# Side-chain replacements in a minibinder against a LytTR-type domain

The starting design is a helical minibinder of 74 residues, set against an HTH LytTR-type domain-containing protein from Paenibacillus sp. 598K. All structures and binding outcomes here are computed predictions, and none comes from an experiment.

Target sequence: MHFLAVTLDAEGKSGIINVKVSDVTHLESDSPTMVAVHTSDRKYFVMGSIKYFTGVLEASGYEFFLSDKGTLVNLNYVIRVDTGLMILHLSNGKKTYYSRNKKDQLLSTLSLRGI

Starting binder: DELAEMLREIVEDGGDVEEVVRRAAEDRARGVLLYRALQRASAKVRVRAVDFAEENGLKRLLEVMELLNEEDDQ

Here is the predicted structure of the unmutated complex.
């Protein structure tokens, strides 16, 4: 079980909050040095890059997928793929997206999970 | 055509996505035009358009989008 140490604001003025990695639905680039961390409840922020967190989460045994250059999605939360508009529907009712060049890899990965 | 100009705007820089979606919900043909424009729009615009349609219960538009998505998926 792992946690991310995040903040409520991108400016770092709200203090440290620990978020379980398993509660994260997706990560999204906010700036070159800041990543937005999404849960079912809200958005948080952490310093880093999508590239950095791709490696961190894979090495820690979590099943995230780089759906876009700036987006890393937790496959445990994906329930439906909209292939025409390149939208991922998440189990919390929220949506994220994937780039067209990731479509085949994404669908192949999701088919192994029964989606 | 006012809709055509609005569609061009959301593809290029976002425009007023919610107004375009509202206009596109008026009939099936407009819904198809919106869907094809969204395929060329940014991810943020695509997500916002679908969110808006769902939030406002635009059933005809959502059915058109679903049919086109199934057609493209083949």
């Amino acid at each position: 079980m792992h946690f991310l140490a995040v903040t409520l604001d991108a400016e770092g003025k709200s203090g440290i909050i620990n978020v379980k990695v398993s509660d994260v639905t997706h990560l999204e680039s906010d700036s070159p040095t800041m990543v937005a961390v999404h849960t079912s409840d809200r958005k948080y922020f952490v310093m880093g890059s999508i590239k950095y967190f791709t490696g961190v989460l894979e090495a820690s045994g979590y099943e995230f997928f780089l759906s876009d250059k700036g987006t890393l999605v937790n496959l445990n939360y994906v329930i439906r793929v909209d292939t025409g508009l390149m939208i991922l529907h998440l189990s919390n009712g929220k949506k994220t997206y994937y780039s067209r060049n990731k479509k085949d890899q994404l669908l192949s990965t999701l088919s192994l999970r029964g989606i | 055509d006012e809709l055509a100009e609005m569609l061009r705007e959301i593809v290029e820089d976002g425009g007023d996505v919610e107004e375009v979606v509202r206009r596109a919900a008026e009939d099936r043909a407009r819904g198809v035009l919106l869907y094809r424009a969204l395929q060329r729009a940014s991810a943020k615009v695509r997500v916002r358009a679908v969110d808006f349609a769902e939030e406002n219960g635009l059933k005809r538009l959502l059915e058109v989008m679903e049919l086109l998505n199934e057609e493209d998926d083949q």

The binder's helix 4, spanning Ala43 to Glu54, lies across the target's strand residues Ile87, Lys95 and Tyr97. Binder helices 3 and 5 meet the target loop from Thr83 to Leu85.

Each candidate is compared with the parent sequence, the best design up to that point. Replaced residues always belong to the binder, and the partners they touch belong to the target.

## 1. Tyr35 to Asn

Tyr35, in helix 3, rests against Gly84 and Leu85. The candidate ranks lower, with no reliable placement on the target. A small polar amide probably cannot cover this loop as a ring does.

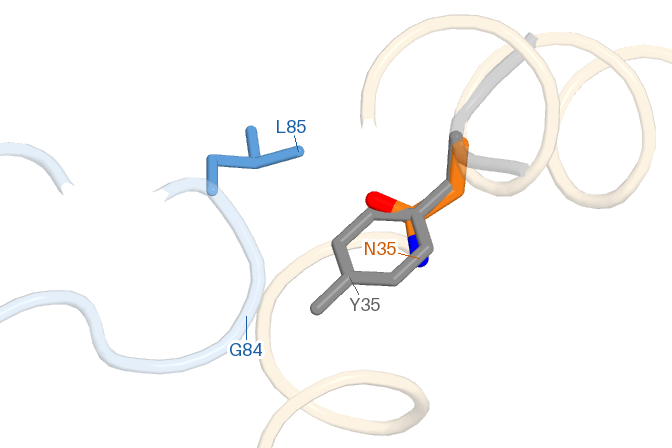
Tyr35 to Asn, overlaid on the parent's pose by Gly84 and Leu85, with the old side chain gray, the new one orange and target residues blue. The close-ups each come from a single predicted structure, whose polar contacts are dashed; some don't hold up in repeat predictions, and the text doesn't count them.

## 2. Val47 to Ile

Val47, in helix 4, touches Ile87. The replacement brings a large predicted gain and enters the parent sequence. Ile47 keeps Ile87 and also reaches Lys95, Thr96 and Tyr97, so its extra carbon likely fills spare room over the strands. Nearby, the binder's Asp51 now packs against Lys95, while its Arg46 loses Met86.

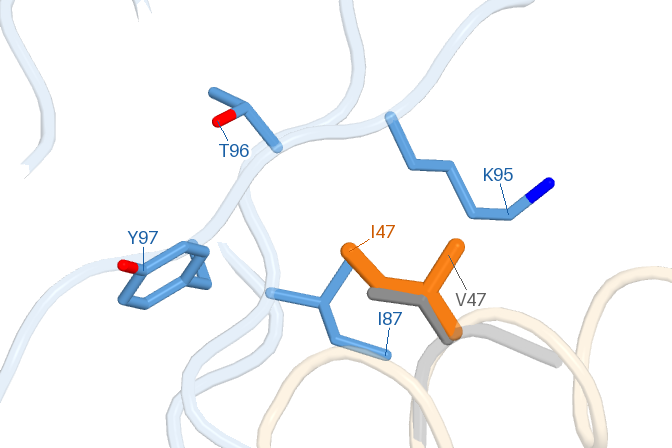
Val47 to Ile, with Ile87, Lys95, Thr96 and Tyr97.

## 3. Tyr35 to Trp, Asp51 to Trp, Glu54 to Asn

Tyr35 covers Gly84 and Leu85, while Asp51 and Glu54 form salt bridges with Lys95. This candidate scores far below the parent, and its pose is uncertain. Removing the acids or adding bulky rings could each be responsible.

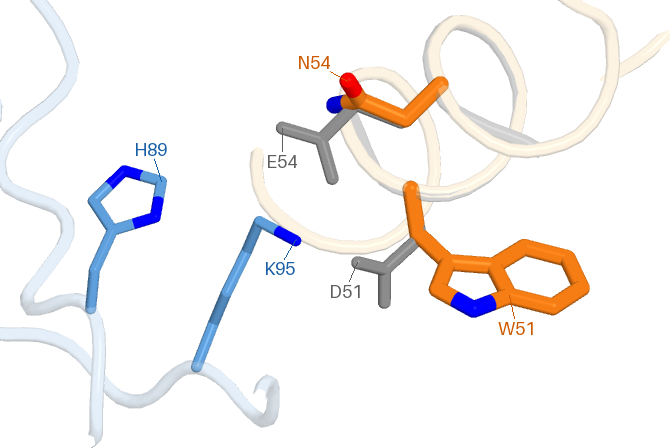
Glu54 to Asn and Asp51 to Trp, overlaid on the parent's pose near His89 and Lys95.

## 4. Arg46 to Ile, Val50 to Phe, Glu54 to Ala

Arg46 lies against Leu85 and hydrogen-bonds to its backbone, Val50 touches Ile87 and Lys95, and Glu54 pairs with Lys95. The combination is predicted to be very harmful, and no dependable pose emerges. Neither isoleucine nor alanine can supply the old polar interactions, which may contribute.

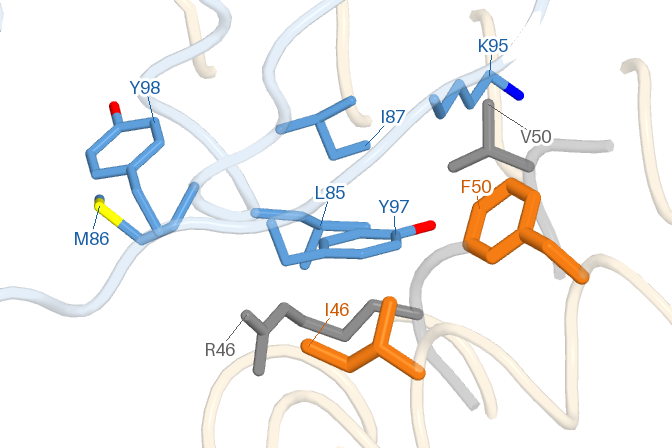
Arg46 to Ile and Val50 to Phe, with Leu85, Ile87, Lys95 and Tyr97.

## 5. Arg46 to Gln, Asp51 to Gln, Glu54 to Gln

Arg46 bonds to the Leu85 backbone, and the acids flank Lys95. The result is a large predicted loss, without a settled pose. Glutamine can form hydrogen bonds but not salt bridges, suggesting that polarity alone is insufficient somewhere in this group.

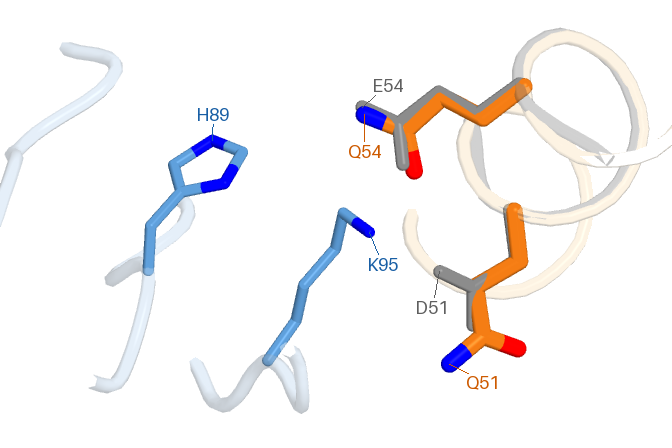
Glu54 to Gln and Asp51 to Gln, overlaid on the parent's pose near His89 and Lys95.

## 6. Asp51 to Phe

Asp51 both packs against Lys95 and pairs with its charge. With phenylalanine the design ranks far lower and cannot be placed with confidence. This lone replacement suggests that a greasy ring is a poor substitute for a short acid here.

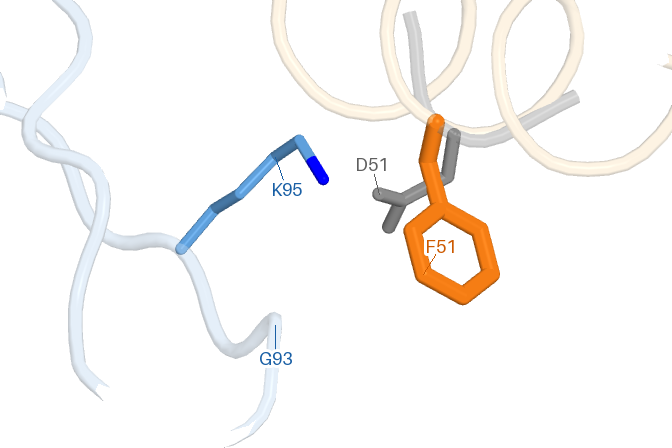
Asp51 to Phe, with Gly93 and Lys95.

## 7. Asp51 to Tyr

The same partner of Lys95 now becomes a ring bearing a hydroxyl. The candidate scores far below the parent. Tyr51 touches Lys95 and hydrogen-bonds to its backbone, but the salt bridge is gone. The binder's Ile47 also loses Lys95, although its Asp73 gains packing on Thr83. The new contacts apparently cannot repay the lost charge pair.

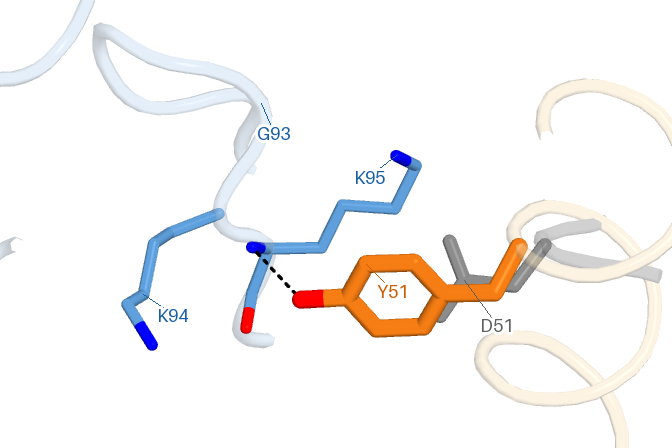
Asp51 to Tyr, with Gly93, Lys94 and Lys95.

## 8. Leu38 to Tyr, Ala43 to Val, Asn69 to His

Leu38 touches Leu85, Ala43 sits against Tyr97, and Asn69, in helix 5, hydrogen-bonds to Thr83 and Gly84. A large predicted loss follows, with no trustworthy pose. Every new side chain is bigger, so crowding is plausible, though its source is unclear.

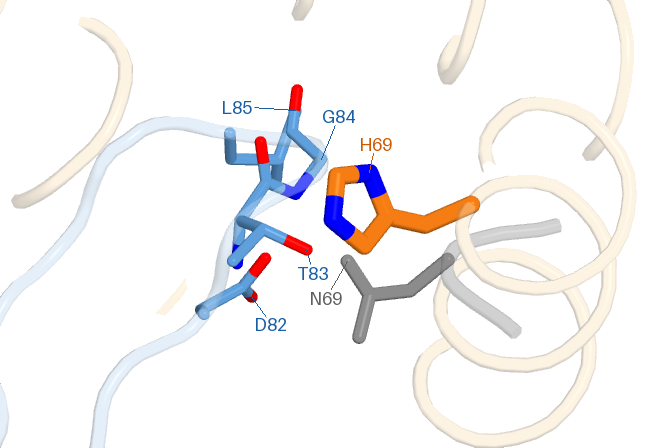
Asn69 to His, overlaid on the parent's pose beside Asp82, Thr83, Gly84 and Leu85.

## 9. Val50 to Tyr

Val50 nestles against Ile87 and Lys95. The replacement is predicted to be harmful. Tyr50 keeps these partners and adds Leu85 and His89, but the binder's Tyr35 loses Gly84 and its Asp51 no longer packs against Lys95. The ring may gain its reach by nudging the rest of the interface out of place.

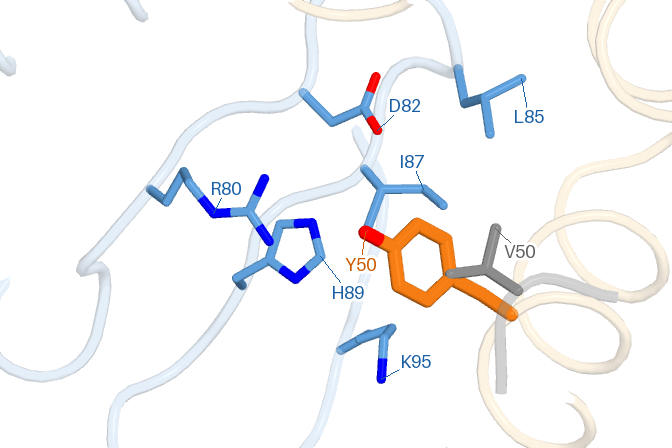
Val50 to Tyr, with Leu85, Ile87, His89 and Lys95.

## 10. Leu3 to Phe, Tyr35 to Phe, Gln39 to Arg

Leu3, in helix 1, has no lasting target contact. Tyr35 covers Gly84 and Leu85, and Gln39 hydrogen-bonds to the Gly84 backbone. The candidate ranks higher and becomes the parent sequence.

Phe3 stays clear of the target, and Phe35 preserves the packing, so the hydroxyl seems dispensable. Arg39 keeps the Gly84 bond and adds one from its own backbone to Arg100, despite their like charges. The binder's Asn69 gains backbone-mediated bonds with Thr83 and Leu85. A better-seated loop may explain the gain, but no single replacement can be credited.

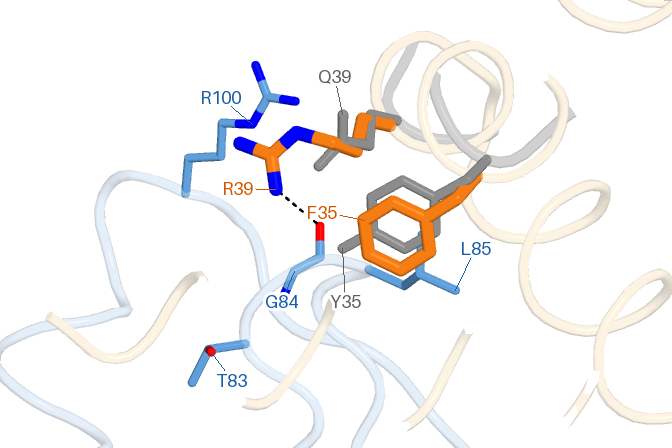
Gln39 to Arg and Tyr35 to Phe, with Gly84, Leu85 and Arg100.

## 11. Ala43 to Leu, Asp51 to His, Asp72 to Asn

Ala43 touches Tyr97, Asp51 pairs with Lys95, and Asp72, in helix 5, rests on Gly84. Together the replacements are predicted to be very harmful, leaving the pose unresolved. Losing the acid at 51 fits the earlier pattern, though the other changes may matter too.

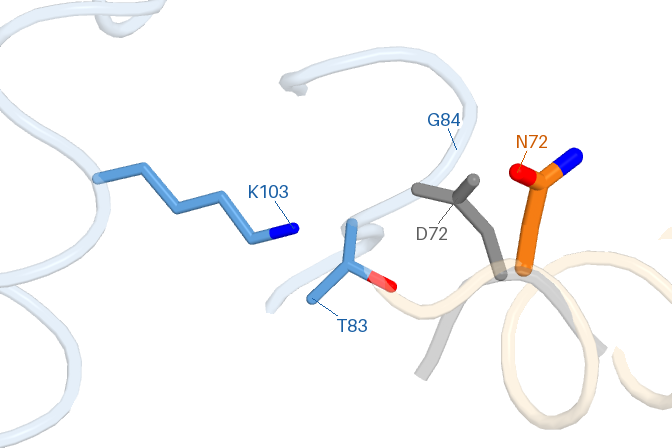
Asp72 to Asn, with Thr83, Gly84 and Lys103.

## 12. Leu34 to Tyr

Leu34, in helix 3, makes no consistent contact with the target. The candidate scores far below the parent and has no reliable pose. Interface contacts do not explain this, but the ring might disturb packing between the binder's own helices.

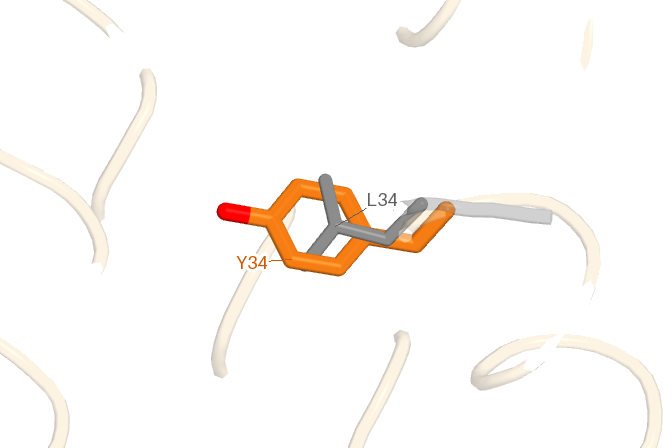
Leu34 to Tyr, overlaid on the parent's pose, with no target residue near enough to draw.

## 13. Arg39 to Tyr, Arg46 to Gln, Val50 to Lys

Arg39 bonds to Gly84 and Arg100, Arg46 bonds to Leu85, and Val50 touches Ile87 and Lys95. The predicted loss is large, and the binder's placement is uncertain. Backbone bonds may be lost, and Lys50 could be repelled by Lys95.

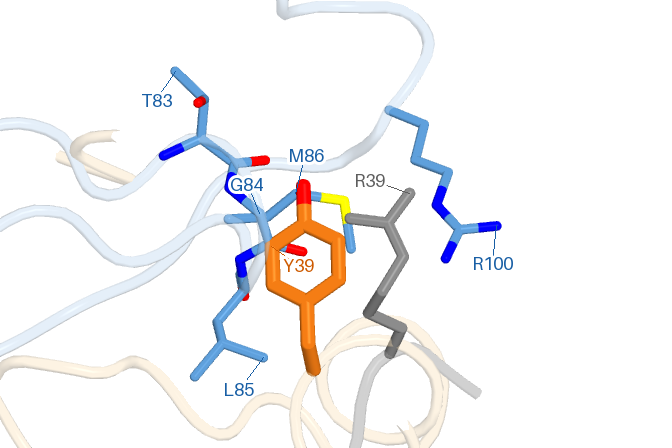
Arg39 to Tyr, overlaid on the parent's pose near Gly84, Leu85 and Arg100.

## 14. Arg46 to Lys, Asn69 to Gln, Asp73 to Arg

Arg46 bonds to Leu85, Asn69 touches Asp82 and bonds along Thr83 to Leu85, and Asp73 only grazes Thr83. This candidate ranks far lower.

Lys46 still touches Leu85 but loses the hydrogen bond. Gln69 keeps Asp82 and Thr83 without bonding to Gly84 or Leu85, and Arg73 remains marginal. The binder's Arg39 loses its bonds to Gly84 and Arg100, and its Ile47 loses Tyr97. Such widespread loosening probably matters more than any one bond.

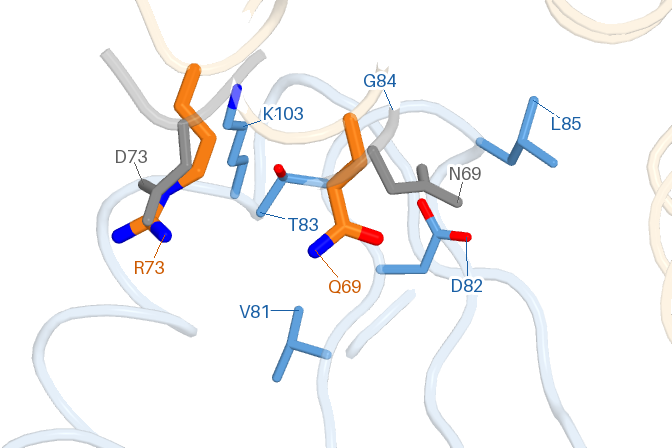
Asn69 to Gln and Asp73 to Arg, with Asp82, Thr83, Gly84 and Leu85.

## 15. Asp1 to Ser, Ala41 to Ser, Asn69 to Ser

Asp1 and Ala41 lie in loops without lasting target contacts, while Asn69 meets Asp82 through Leu85. The set is predicted to be helpful and is carried into the parent sequence.

Ser69 trades the loop bonds for a hydrogen bond to Asp82, and the binder's Asp72 leaves Gly84. A small hydroxyl may suit that carboxylate, but Ser1 and Ser41, though still out of contact, could contribute indirectly.

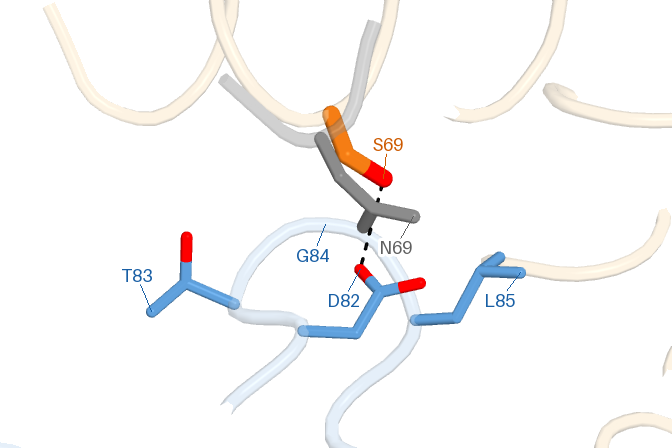
Asn69 to Ser, with Asp82, Thr83, Gly84 and Leu85.

## 16. Arg39 to Tyr, Ile47 to Trp, Asp73 to Asn

Arg39 bonds to Gly84, Ile47 contacts Ile87 and Lys95 through Tyr97, and Asp73 now hydrogen-bonds to Thr83. The candidate scores far below the parent, with no convincing pose. Tryptophan may overfill the space isoleucine occupies, although its effect is not isolated.

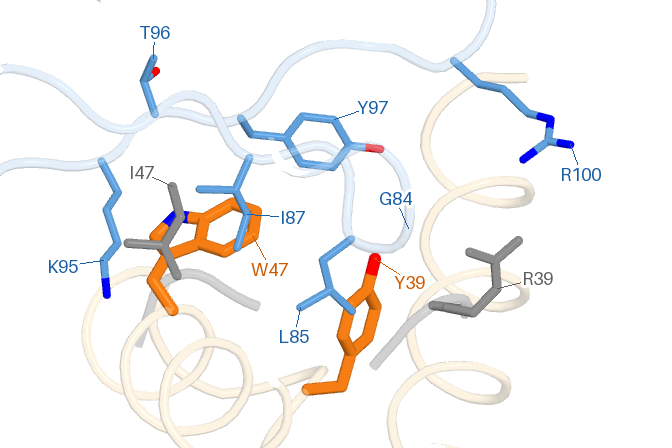
Ile47 to Trp and Arg39 to Tyr, with Gly84, Ile87, Tyr97 and Arg100.

## 17. Arg39 to Tyr, Val50 to Trp, Asp51 to Gln

Arg39 bonds to Gly84 near Arg100, Val50 touches Ile87 and Lys95, and Asp51 pairs with Lys95. These changes give a large predicted loss.

Tyr39 packs against Arg100 without the Gly84 bond, Trp50 spreads onto Asp82, Leu85 and His89, and Gln51 merely brushes Gly93 and Lys95. The binder's Ser69 gains a bond to Gly84, but its Ile47 loses Ile87. Broader ring contact seems not to offset the lost salt bridge and disturbed packing.

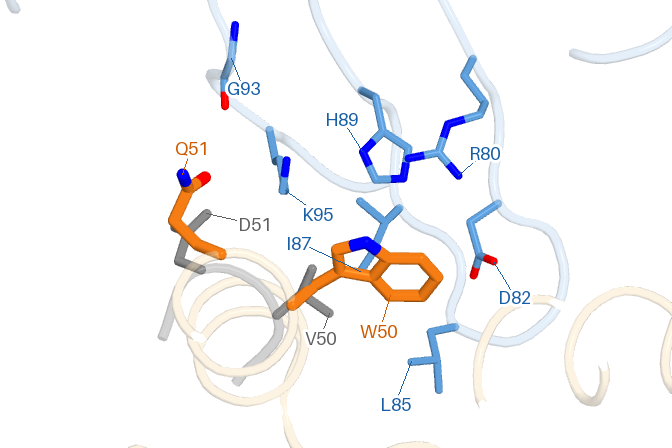
Val50 to Trp and Asp51 to Gln, with Asp82, Leu85, Ile87, His89 and Lys95.

## 18. Ile47 to Arg, Asp51 to Glu, Ser69 to Asn

Ile47 packs across the strands, Asp51 pairs with Lys95, and Ser69 bonds to Asp82. The candidate ranks far lower.

Arg47 forms a salt bridge with Glu28 but keeps only Tyr97 of the old partners, and Glu51 has no stable contact. Asn69 touches Asp82 and bonds to the Leu85 backbone. The binder's Val50 moves from Ile87 and Lys95 to Tyr97, and its Arg46 gains a bond to the Tyr98 backbone. Helix 4 appears to have shifted, possibly to accommodate Arg47.

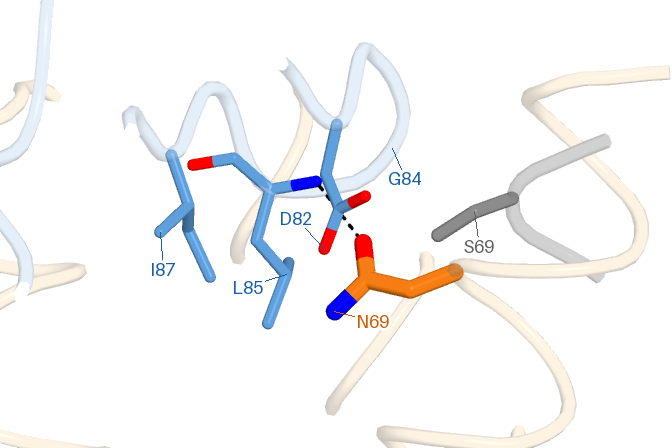
Ser69 to Asn, with Asp82, Gly84, Leu85 and Ile87.

## The resulting design

Candidate 15 is the overall best, ranking far higher than the start with a confidently predicted interface. It carries Ser1, Phe3, Phe35, Arg39, Ser41, Ile47 and Ser69.

Final binder: SEFAEMLREIVEDGGDVEEVVRRAAEDRARGVLLFRALRRSSAKVRIRAVDFAEENGLKRLLEVMELLSEEDDQ

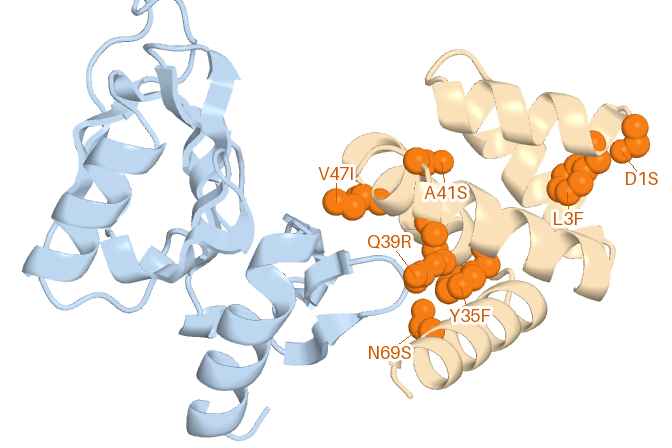
The final complex, with the target pale blue, the binder pale orange and the side chains that differ from the start as orange spheres.

## What this target wants

The predictions favor compact hydrophobic side chains on binder helix 4, over the target's Ile87, Lys95 and Tyr97. Isoleucine at 47 is the best-supported gain, flanked by Ala43 and Val50. The target's Lys95 is best served by acids, particularly Asp51, while the evidence for Glu54 comes only from combined replacements.

Around the target's Asp82 to Leu85, the favored binder offers a phenyl ring at 35, leucine at 38, and arginines at 39 and 46 that bond to backbone. Ser69 and Asp73 add hydrogen bonds to the target's Asp82 and Thr83. These preferences also rest largely on grouped changes.

The predictions argue against rings at binder positions 50 and 51, asparagine at 35 and tyrosine at 34. Tryptophan or arginine at 47 and larger residues at 43 are also suspect, though never tried alone. Added contact tends to be favored only when the central packing and the charge pairing with the target's Lys95 survive.